A lone arginine, flanked by a lysine and an isoleucine, sits on a strand near the N terminus of the sulfurtransferase TusE from Desulfosarcina ovata. That stretch of the target was the site for a 93-residue minibinder.

Target sequence: MVLSINSSGPKRIVKRIDGRDIVFDRDGYLLDPLMWSEAVALFLAREAGLETLSEAHWRVLRFVRSYYLEEGKEPINHRIKLGTGMSIQEIQALFPDGMARGVKRLAGLPKPKGCGG

Starting binder: DETFTFTVGGKTLTVPSKNVDEVLVVDENGNYKLIFIVKKLSAEQKKLLEAIVKAAGDLAKIIKEGKNSLKIVFPAVDKKDADKPKATITYTQ

Computed backbone of the complex, before any changes:
């Protein structure tokens, strides 16, 4: 007997994080940025190969998250440098997937339009 | 132009992908399942899909039925296939 399913891949991914069902798009971004929590950030960090998040990691993530909540948009890199006191090179050394997927995604920011892709 | 195809024992249903909502579920133990919500089924298509799922045995089950829809779970999806953008799941006897 042959069971065969031909699929273009899932449109949504549901993961159980800290007792909650958290929904991501197929690129790993939160569908609802307001569902973010530090548990979500830790979960995403572990998937990216960061076993724990240091004080330096949290300084970056908390700045980016607070900026997004207050301003309604993502901070540009210059703003992140000023707000954290860290160079972009220092931040990139902390986050292996870079500024968009490694920082902004972990801070629960929405998927960047076009040029953030 | 993209389609979903369900095949068991020589019975095949093909539907447009736009009528299928596919969801990957990862539980707290890391187990993977796929859920398909198939919509806009004619009465004949629904009966055929029900027969296909019944023939699949433990590999798939209907977890919700609507007049023109079925919600089907595949509860034992292999991790290596679960997060790819395109999947074919084939079981042979």
């Amino acid at each position: 007997m042959v069971l065969s399913i031909n699929s273009s891949g899932p449109k949504r991914i549901v993961k159980r994080i800290d007792g909650r069902d958290i929904v991501f798009d197929r690129d790993g971004y939160l569908l609802d940025p307001l569902m973010w929590s530090e548990a979500v950030a830790l979960f995403l960090a572990r998937e990216a190969g960061l076993e724990t998040l240091s004080e330096a990691h949290w300084r970056v993530l908390r700045f980016v998250r607070s900026y997004y909540l207050e301003e309604g948009k993502e901070p540009i890199n210059h703003r992140i440098k000023l707000g954290t006191g860290m160079s972009i090179q220092e931040i990139q050394a902390l986050f292996p997937d870079g500024m968009a997927r490694g920082v902004k995604r972990l801070a629960g920011l929405p998927k960047p339009k076009g040029c953030g892709g | 132009d993209e389609t979903f195809t369900f095949t068991v024992g020589g019975k095949t249903l093909t539907v447009p992908s736009k009528n299928v909502d596919e969801v990957l579920v990862v539980d707290e133990n890391g187990n993977y399942k796929l859920i398909f919500i198939v919509k806009k089924l004619s009465a004949e298509q629904k009966k055929l899909l029900e027969a296909i799922v019944k023939a699949a045995g433990d590999l798939a089950k209907i977890i919700k039925e609507g007049k023109n829809s079925l919600k089907i779970v595949f509860p034992a999806v292999d991790k290596k296939d679960a997060d790819k953008p395109k999947a074919t799941i084939t079981y042979t006897q």

The binder paired its strands with the target's backbone along much of the segment from Met1 to Arg16. Every structure and outcome here is a model's prediction, and none was checked by experiment.

## Mutant 1: positions 27 and 93

The first mutant changed the binder's aspartate 27 to asparagine and glutamine 93 to glutamate. Asp27 had grazed the target's Arg16, while Gln93 hydrogen-bonded to and lay against its Met1. The result was a far poorer predicted binder, with no reliable placement on the target. Either substitution could have been responsible.

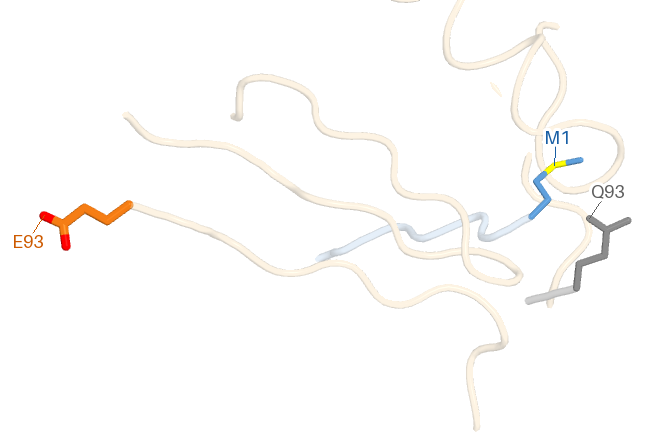
Glutamine 93 to glutamate near the target's Met1, overlaid on the earlier pose, with the old side chain gray, the new one orange and target residues blue. Only one of the repeated predictions is pictured each time, with dashes for its possible hydrogen bonds; the text counts only contacts that most of the models share.

## Mutant 2: position 21

Binder aspartate 21, which formed a salt bridge with the target's Arg12, went to threonine. This was expected to hurt, and the model could not settle on a complex. Threonine is neutral, so losing the charge pair was the likely cause.

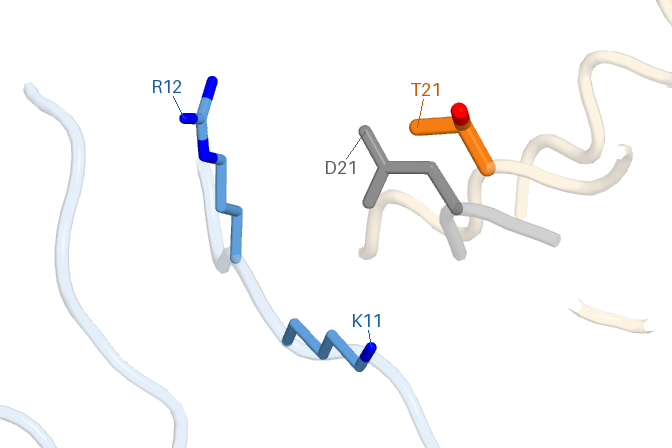
Aspartate 21 to threonine, with the target's Lys11 and Arg12.

## Mutant 3: positions 7 and 24

Next came threonine 7 to serine and leucine 24 to isoleucine. Thr7 had paired backbones with the target's Ser4, and Leu24 with Arg12 and Val14, its side chain resting on Pro10 and Ile13. The mutant was expected to be a weaker binder, and its pose was uncertain. Isoleucine branches closer to the backbone and may have fitted badly, though the serine could also have contributed.

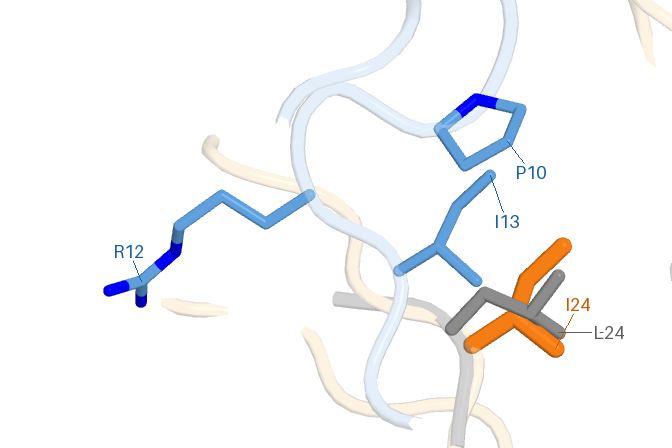
Leucine 24 to isoleucine, with the target's Pro10, Arg12 and Ile13.

## Mutant 4: positions 28 and 87

This mutant took glutamate 28 to glutamine and alanine 87 to isoleucine. Glu28 had leaned on the target's Arg16, and Ala87 had bonded through its backbone to Ser7. Predicted binding fell, and no dependable pose emerged. Lost charge near the arginine or added bulk at 87 might explain it.

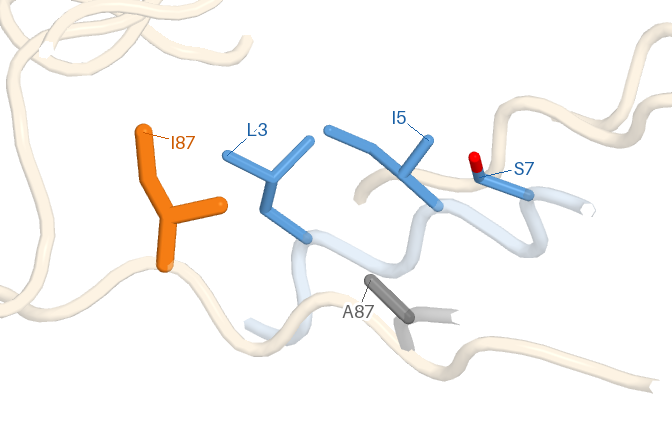
Alanine 87 to isoleucine, overlaid on the earlier pose, with the target's Leu3, Ile5 and Ser7.

## Mutant 5: positions 21 and 86

Aspartate 21 to glutamine was combined with lysine 86 to glutamate. The aspartate was the partner of the target's Arg12, and the lysine skimmed its Ser7–Gly9 loop. The pair was expected to hurt and left the binder without a clear placement. As in mutant 2, position 21 had lost its charge, which may have been enough.

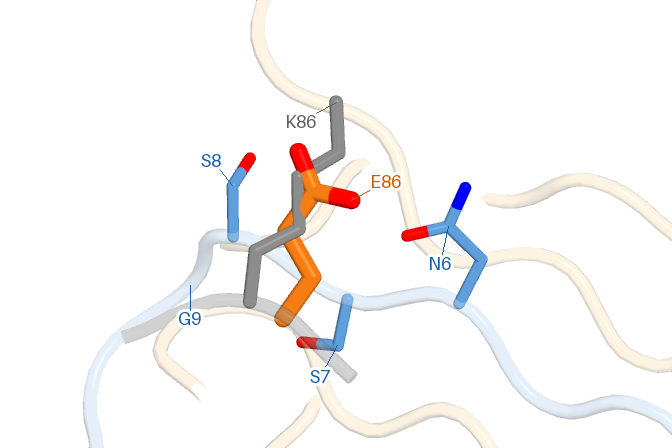
Lysine 86 to glutamate, with the target's Asn6 through Gly9.

## Mutant 6: position 86

A single substitution, lysine 86 to aspartate, altered the same lightly touching residue. It was expected to help, and the mutant became the best design so far. Asp86 still only skimmed the loop. Elsewhere, binder Ser17 gained a hydrogen bond to the target's Lys11, and binder Ala56 left Leu3. An acid may suit this positively charged segment, but no direct contact explained the gain.

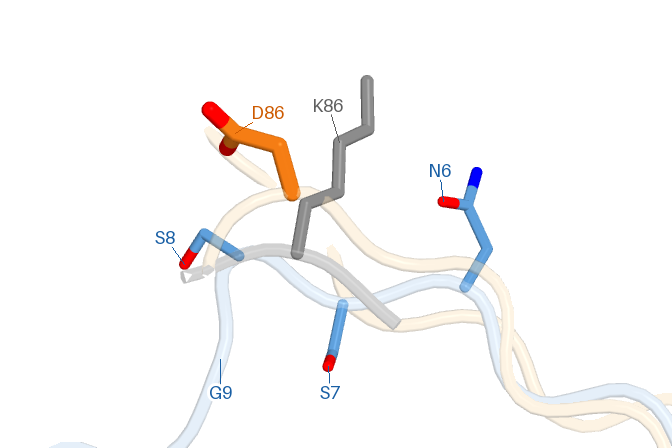
Lysine 86 to aspartate, with the target's Asn6 through Gly9.

## Mutant 7: positions 55 and 93

With Asp86 in place, alanine 55 and glutamine 93 both went to methionine. Ala55 had brushed the target's Met1, and Gln93 had held it by packing and backbone bonding. This was a poorer predicted binder. Both new methionines lay against Met1 and the backbone pairing survived, so the contacts offered no clear reason.

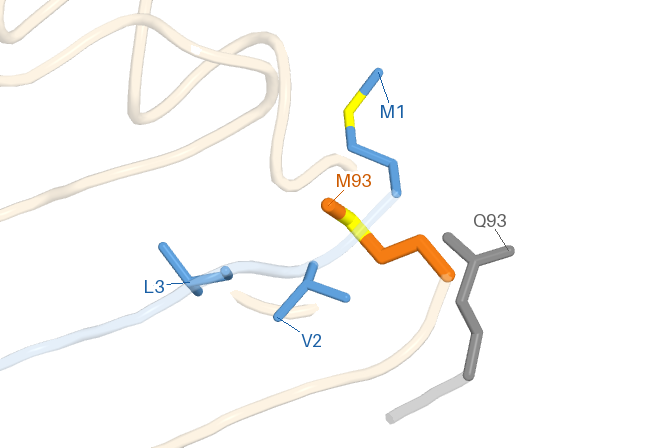
Glutamine 93 to methionine, with the target's Met1, Val2 and Leu3.

## Mutant 8: positions 36 and 91

Here the substitutions were phenylalanine 36 to tyrosine and tyrosine 91 to arginine. Phe36 had rested on the target's Ile5, while Tyr91 covered Leu3 and paired with its backbone. The mutant was expected to be a much weaker binder and had no trustworthy pose. Both changes put more polar groups against a greasy patch, a plausible mismatch.

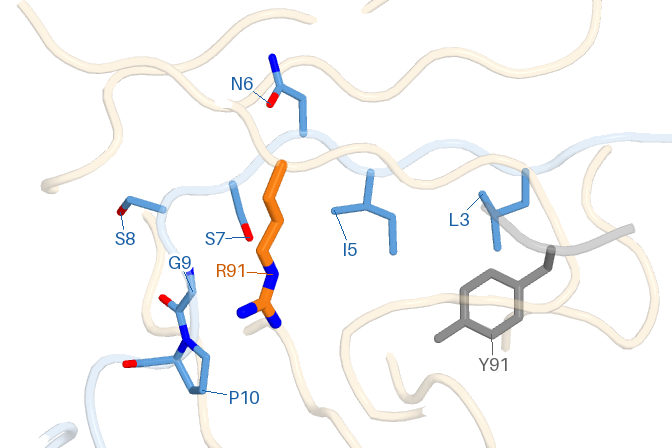
Tyrosine 91 to arginine, overlaid on the earlier pose, with target residues including Leu3 and Ile5.

## Mutant 9: position 85

Binder proline 85, in slight contact with the target's Ser8 and Gly9, went to lysine. The change was expected to hurt, even though Lys85 formed a salt bridge with the target's Asp27. Perhaps the loop's loss of rigidity cost more than the bridge repaid.

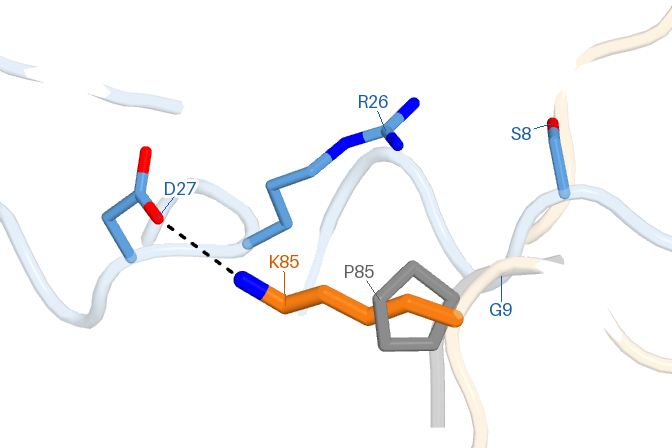
Proline 85 to lysine, with the target's Ser8, Gly9, Arg26 and Asp27.

## Mutant 10: position 26

Valine 26 to glutamate changed a binder residue whose backbone paired with the target's Val14. The model rated it a weaker binder. Glu26 kept that pairing and added a salt bridge to Lys15, so the contacts did not account for the drop. Valine's greater liking for strands may have mattered.

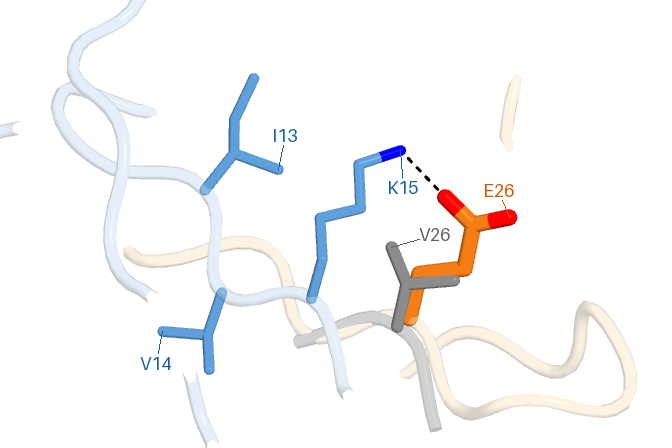
Valine 26 to glutamate, with the target's Ile13, Val14 and Lys15.

## Mutant 11: positions 24 and 91

Leucine 24 to valine came with tyrosine 91 to arginine. Leu24 had covered the target's Pro10 and Ile13, and Tyr91 its Leu3. Predicted binding dropped sharply, and the complex could not be placed with confidence. Two hydrophobic contacts were probably disturbed at once.

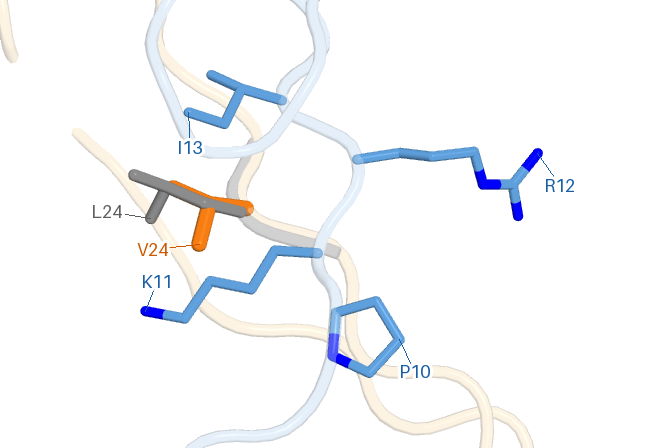
Leucine 24 to valine, with the target's Pro10 through Ile13.

## Mutant 12: positions 4 and 26

This mutant joined phenylalanine 4 to aspartate with valine 26 to glutamate. Phe4 had lain against the target's Ser7, and Val26 had paired with Val14. It was expected to be a stronger binder, and both substitutions were carried forward. Asp4 stayed against Ser7, and Glu26 again bridged to Lys15. Since Glu26 alone had fared worse, Asp4 apparently tipped the balance, perhaps because a small polar residue suits a serine neighbor.

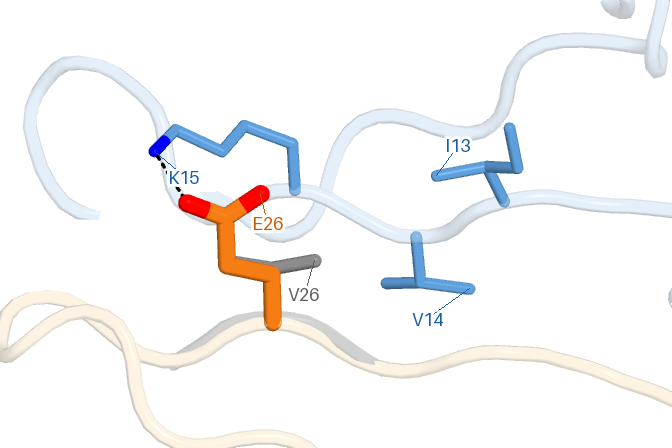
Valine 26 to glutamate in this mutant, with the target's Ile13, Val14 and Lys15.

## Mutant 13: positions 37 and 91

The next pair was isoleucine 37 to glutamate and tyrosine 91 to phenylalanine. Ile37 had no lasting contact with the target, and Tyr91 sat on its Leu3. Together they were expected to help, giving a new best design so far. Phe91 paired backbones with Leu3 and touched both Leu3 and Ile5, while Glu37 made no steady contact. Binder Glu26 now bonded to the backbone of Arg16 but lay near the target's like-charged Glu47. A plain aromatic ring may suit the greasy patch, though neither substitution was tried alone.

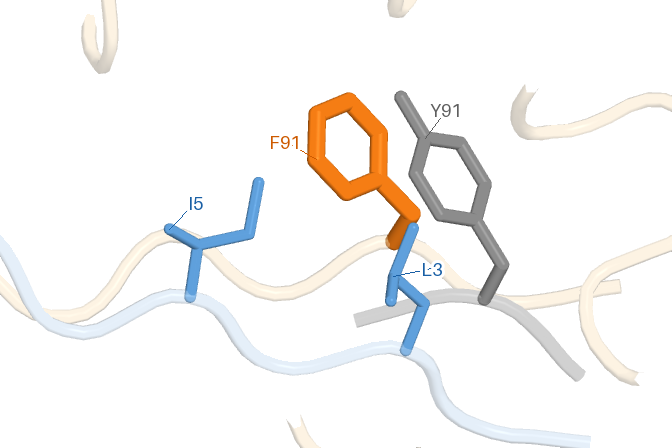
Tyrosine 91 to phenylalanine, with the target's Leu3 and Ile5.

## Mutant 14: positions 2 and 21

Glutamate 2 to aspartate accompanied aspartate 21 to isoleucine. Glu2 had grazed the target's Ser8, and Asp21 still bridged to Arg12. The outcome was a much poorer predicted binder. Asp2 lost steady contact, and Ile21 hardly reached the arginine. The missing salt bridge was the likelier cause, in line with mutants 2 and 5.

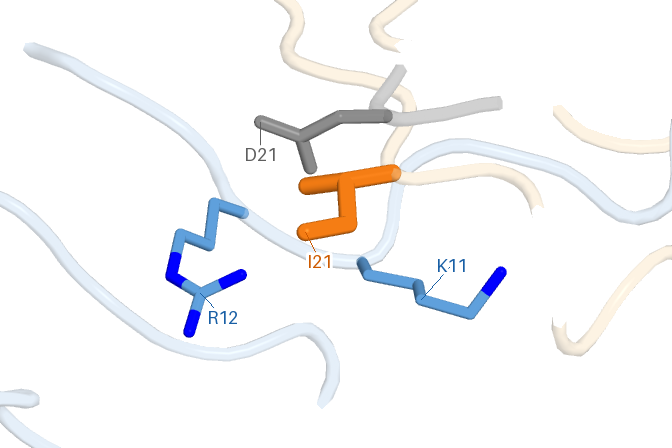
Aspartate 21 to isoleucine, with the target's Lys11 and Arg12.

## Mutant 15: positions 30 and 92

Glycine 30 went to lysine and threonine 92 to valine. Gly30 had no regular contact, and Thr92 brushed the target's Met1 and Val2. This mutant was expected to be a stronger binder, and both changes were kept. Lys30 formed a salt bridge with the target's Glu47, while binder Glu26 lost its bridge to Lys15 and Val92 made no lasting contact. The lysine may have eased repulsion between the glutamates, or valine may have steadied its strand.

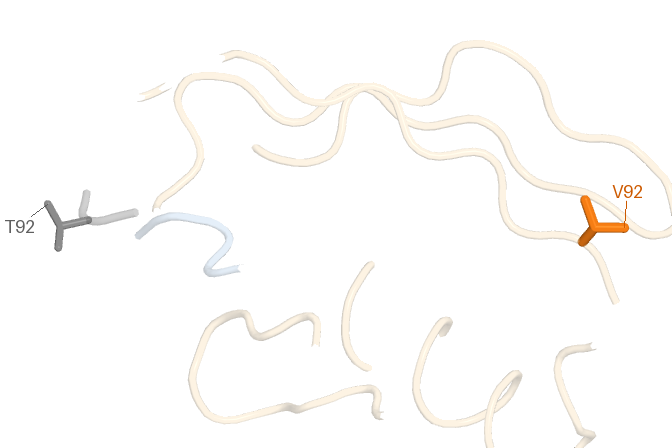
Threonine 92 to valine, with the old binder overlaid on the new pose and no target residue near enough to draw.

## Mutant 16: positions 24 and 26

Leucine 24 to valine was paired with glutamate 26 to aspartate. Both binder residues had bonded to the target's strand, with Leu24 against Pro10 and Ile13 and Glu26 against Lys15. The pair was expected to hurt badly, and no convincing pose remained. The shorter side chains may have fallen short of their partners.

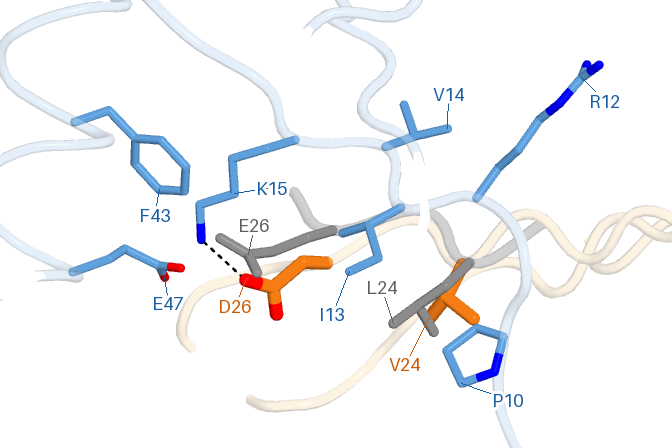
Leucine 24 to valine and glutamate 26 to aspartate, with target residues including Pro10, Ile13, Lys15 and Glu47.

## Mutant 17: position 3

Threonine 3 to isoleucine replaced a binder residue at the fringe of the target's Asn6. Predicted binding was essentially unchanged, and the substitution was not kept. Ile3 touched Asn6 just as lightly, suggesting that this side chain contributed little.

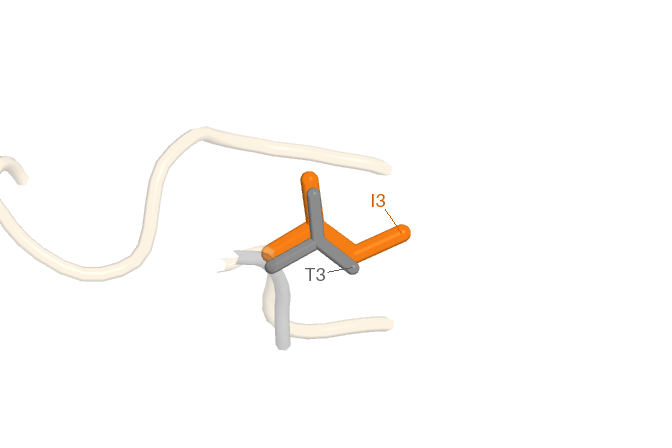
Threonine 3 to isoleucine, with no target residue near enough to draw.

## What this target wants

The best design overall was mutant 15, a far better predicted binder than the start, with a confidently modelled interface. It carried Asp4, Glu26, Lys30, Glu37, Asp86, Phe91 and Val92.

Final binder: DETDTFTVGGKTLTVPSKNVDEVLVEDENKNYKLIFEVKKLSAEQKKLLEAIVKAAGDLAKIIKEGKNSLKIVFPAVDKKDADKPDATITFVQ

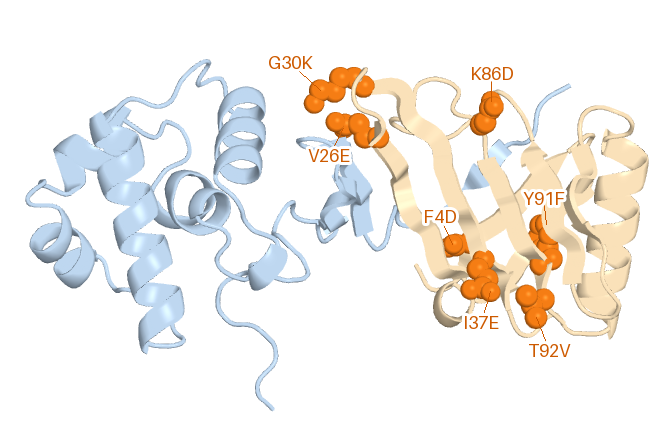
The final complex, with the target pale blue, the binder pale orange and side chains changed from the start as orange spheres.

The predictions favored backbone pairing with the target's strands, through binder residues 5, 7, 22, 24 and 26, backed by hydrophobic cover for Met1, Leu3 and Ile5 from Phe6, Val8, Phe36, Leu59 and Phe74. They also favored aspartate at 21, facing the target's Arg12, and leucine at 24, over Pro10 and Ile13. Aspartate at 86 helped on its own, whereas aspartate at 4, lysine at 30 opposite Glu47 and phenylalanine at 91 appeared only in improved pairs.

The changes to avoid, by these predictions, were a neutral residue at 21 and, on the evidence of double mutants, isoleucine or valine at 24 and arginine at 91. A new salt bridge was no guarantee of better predicted binding, as Lys85 and Glu26 each showed when tried alone.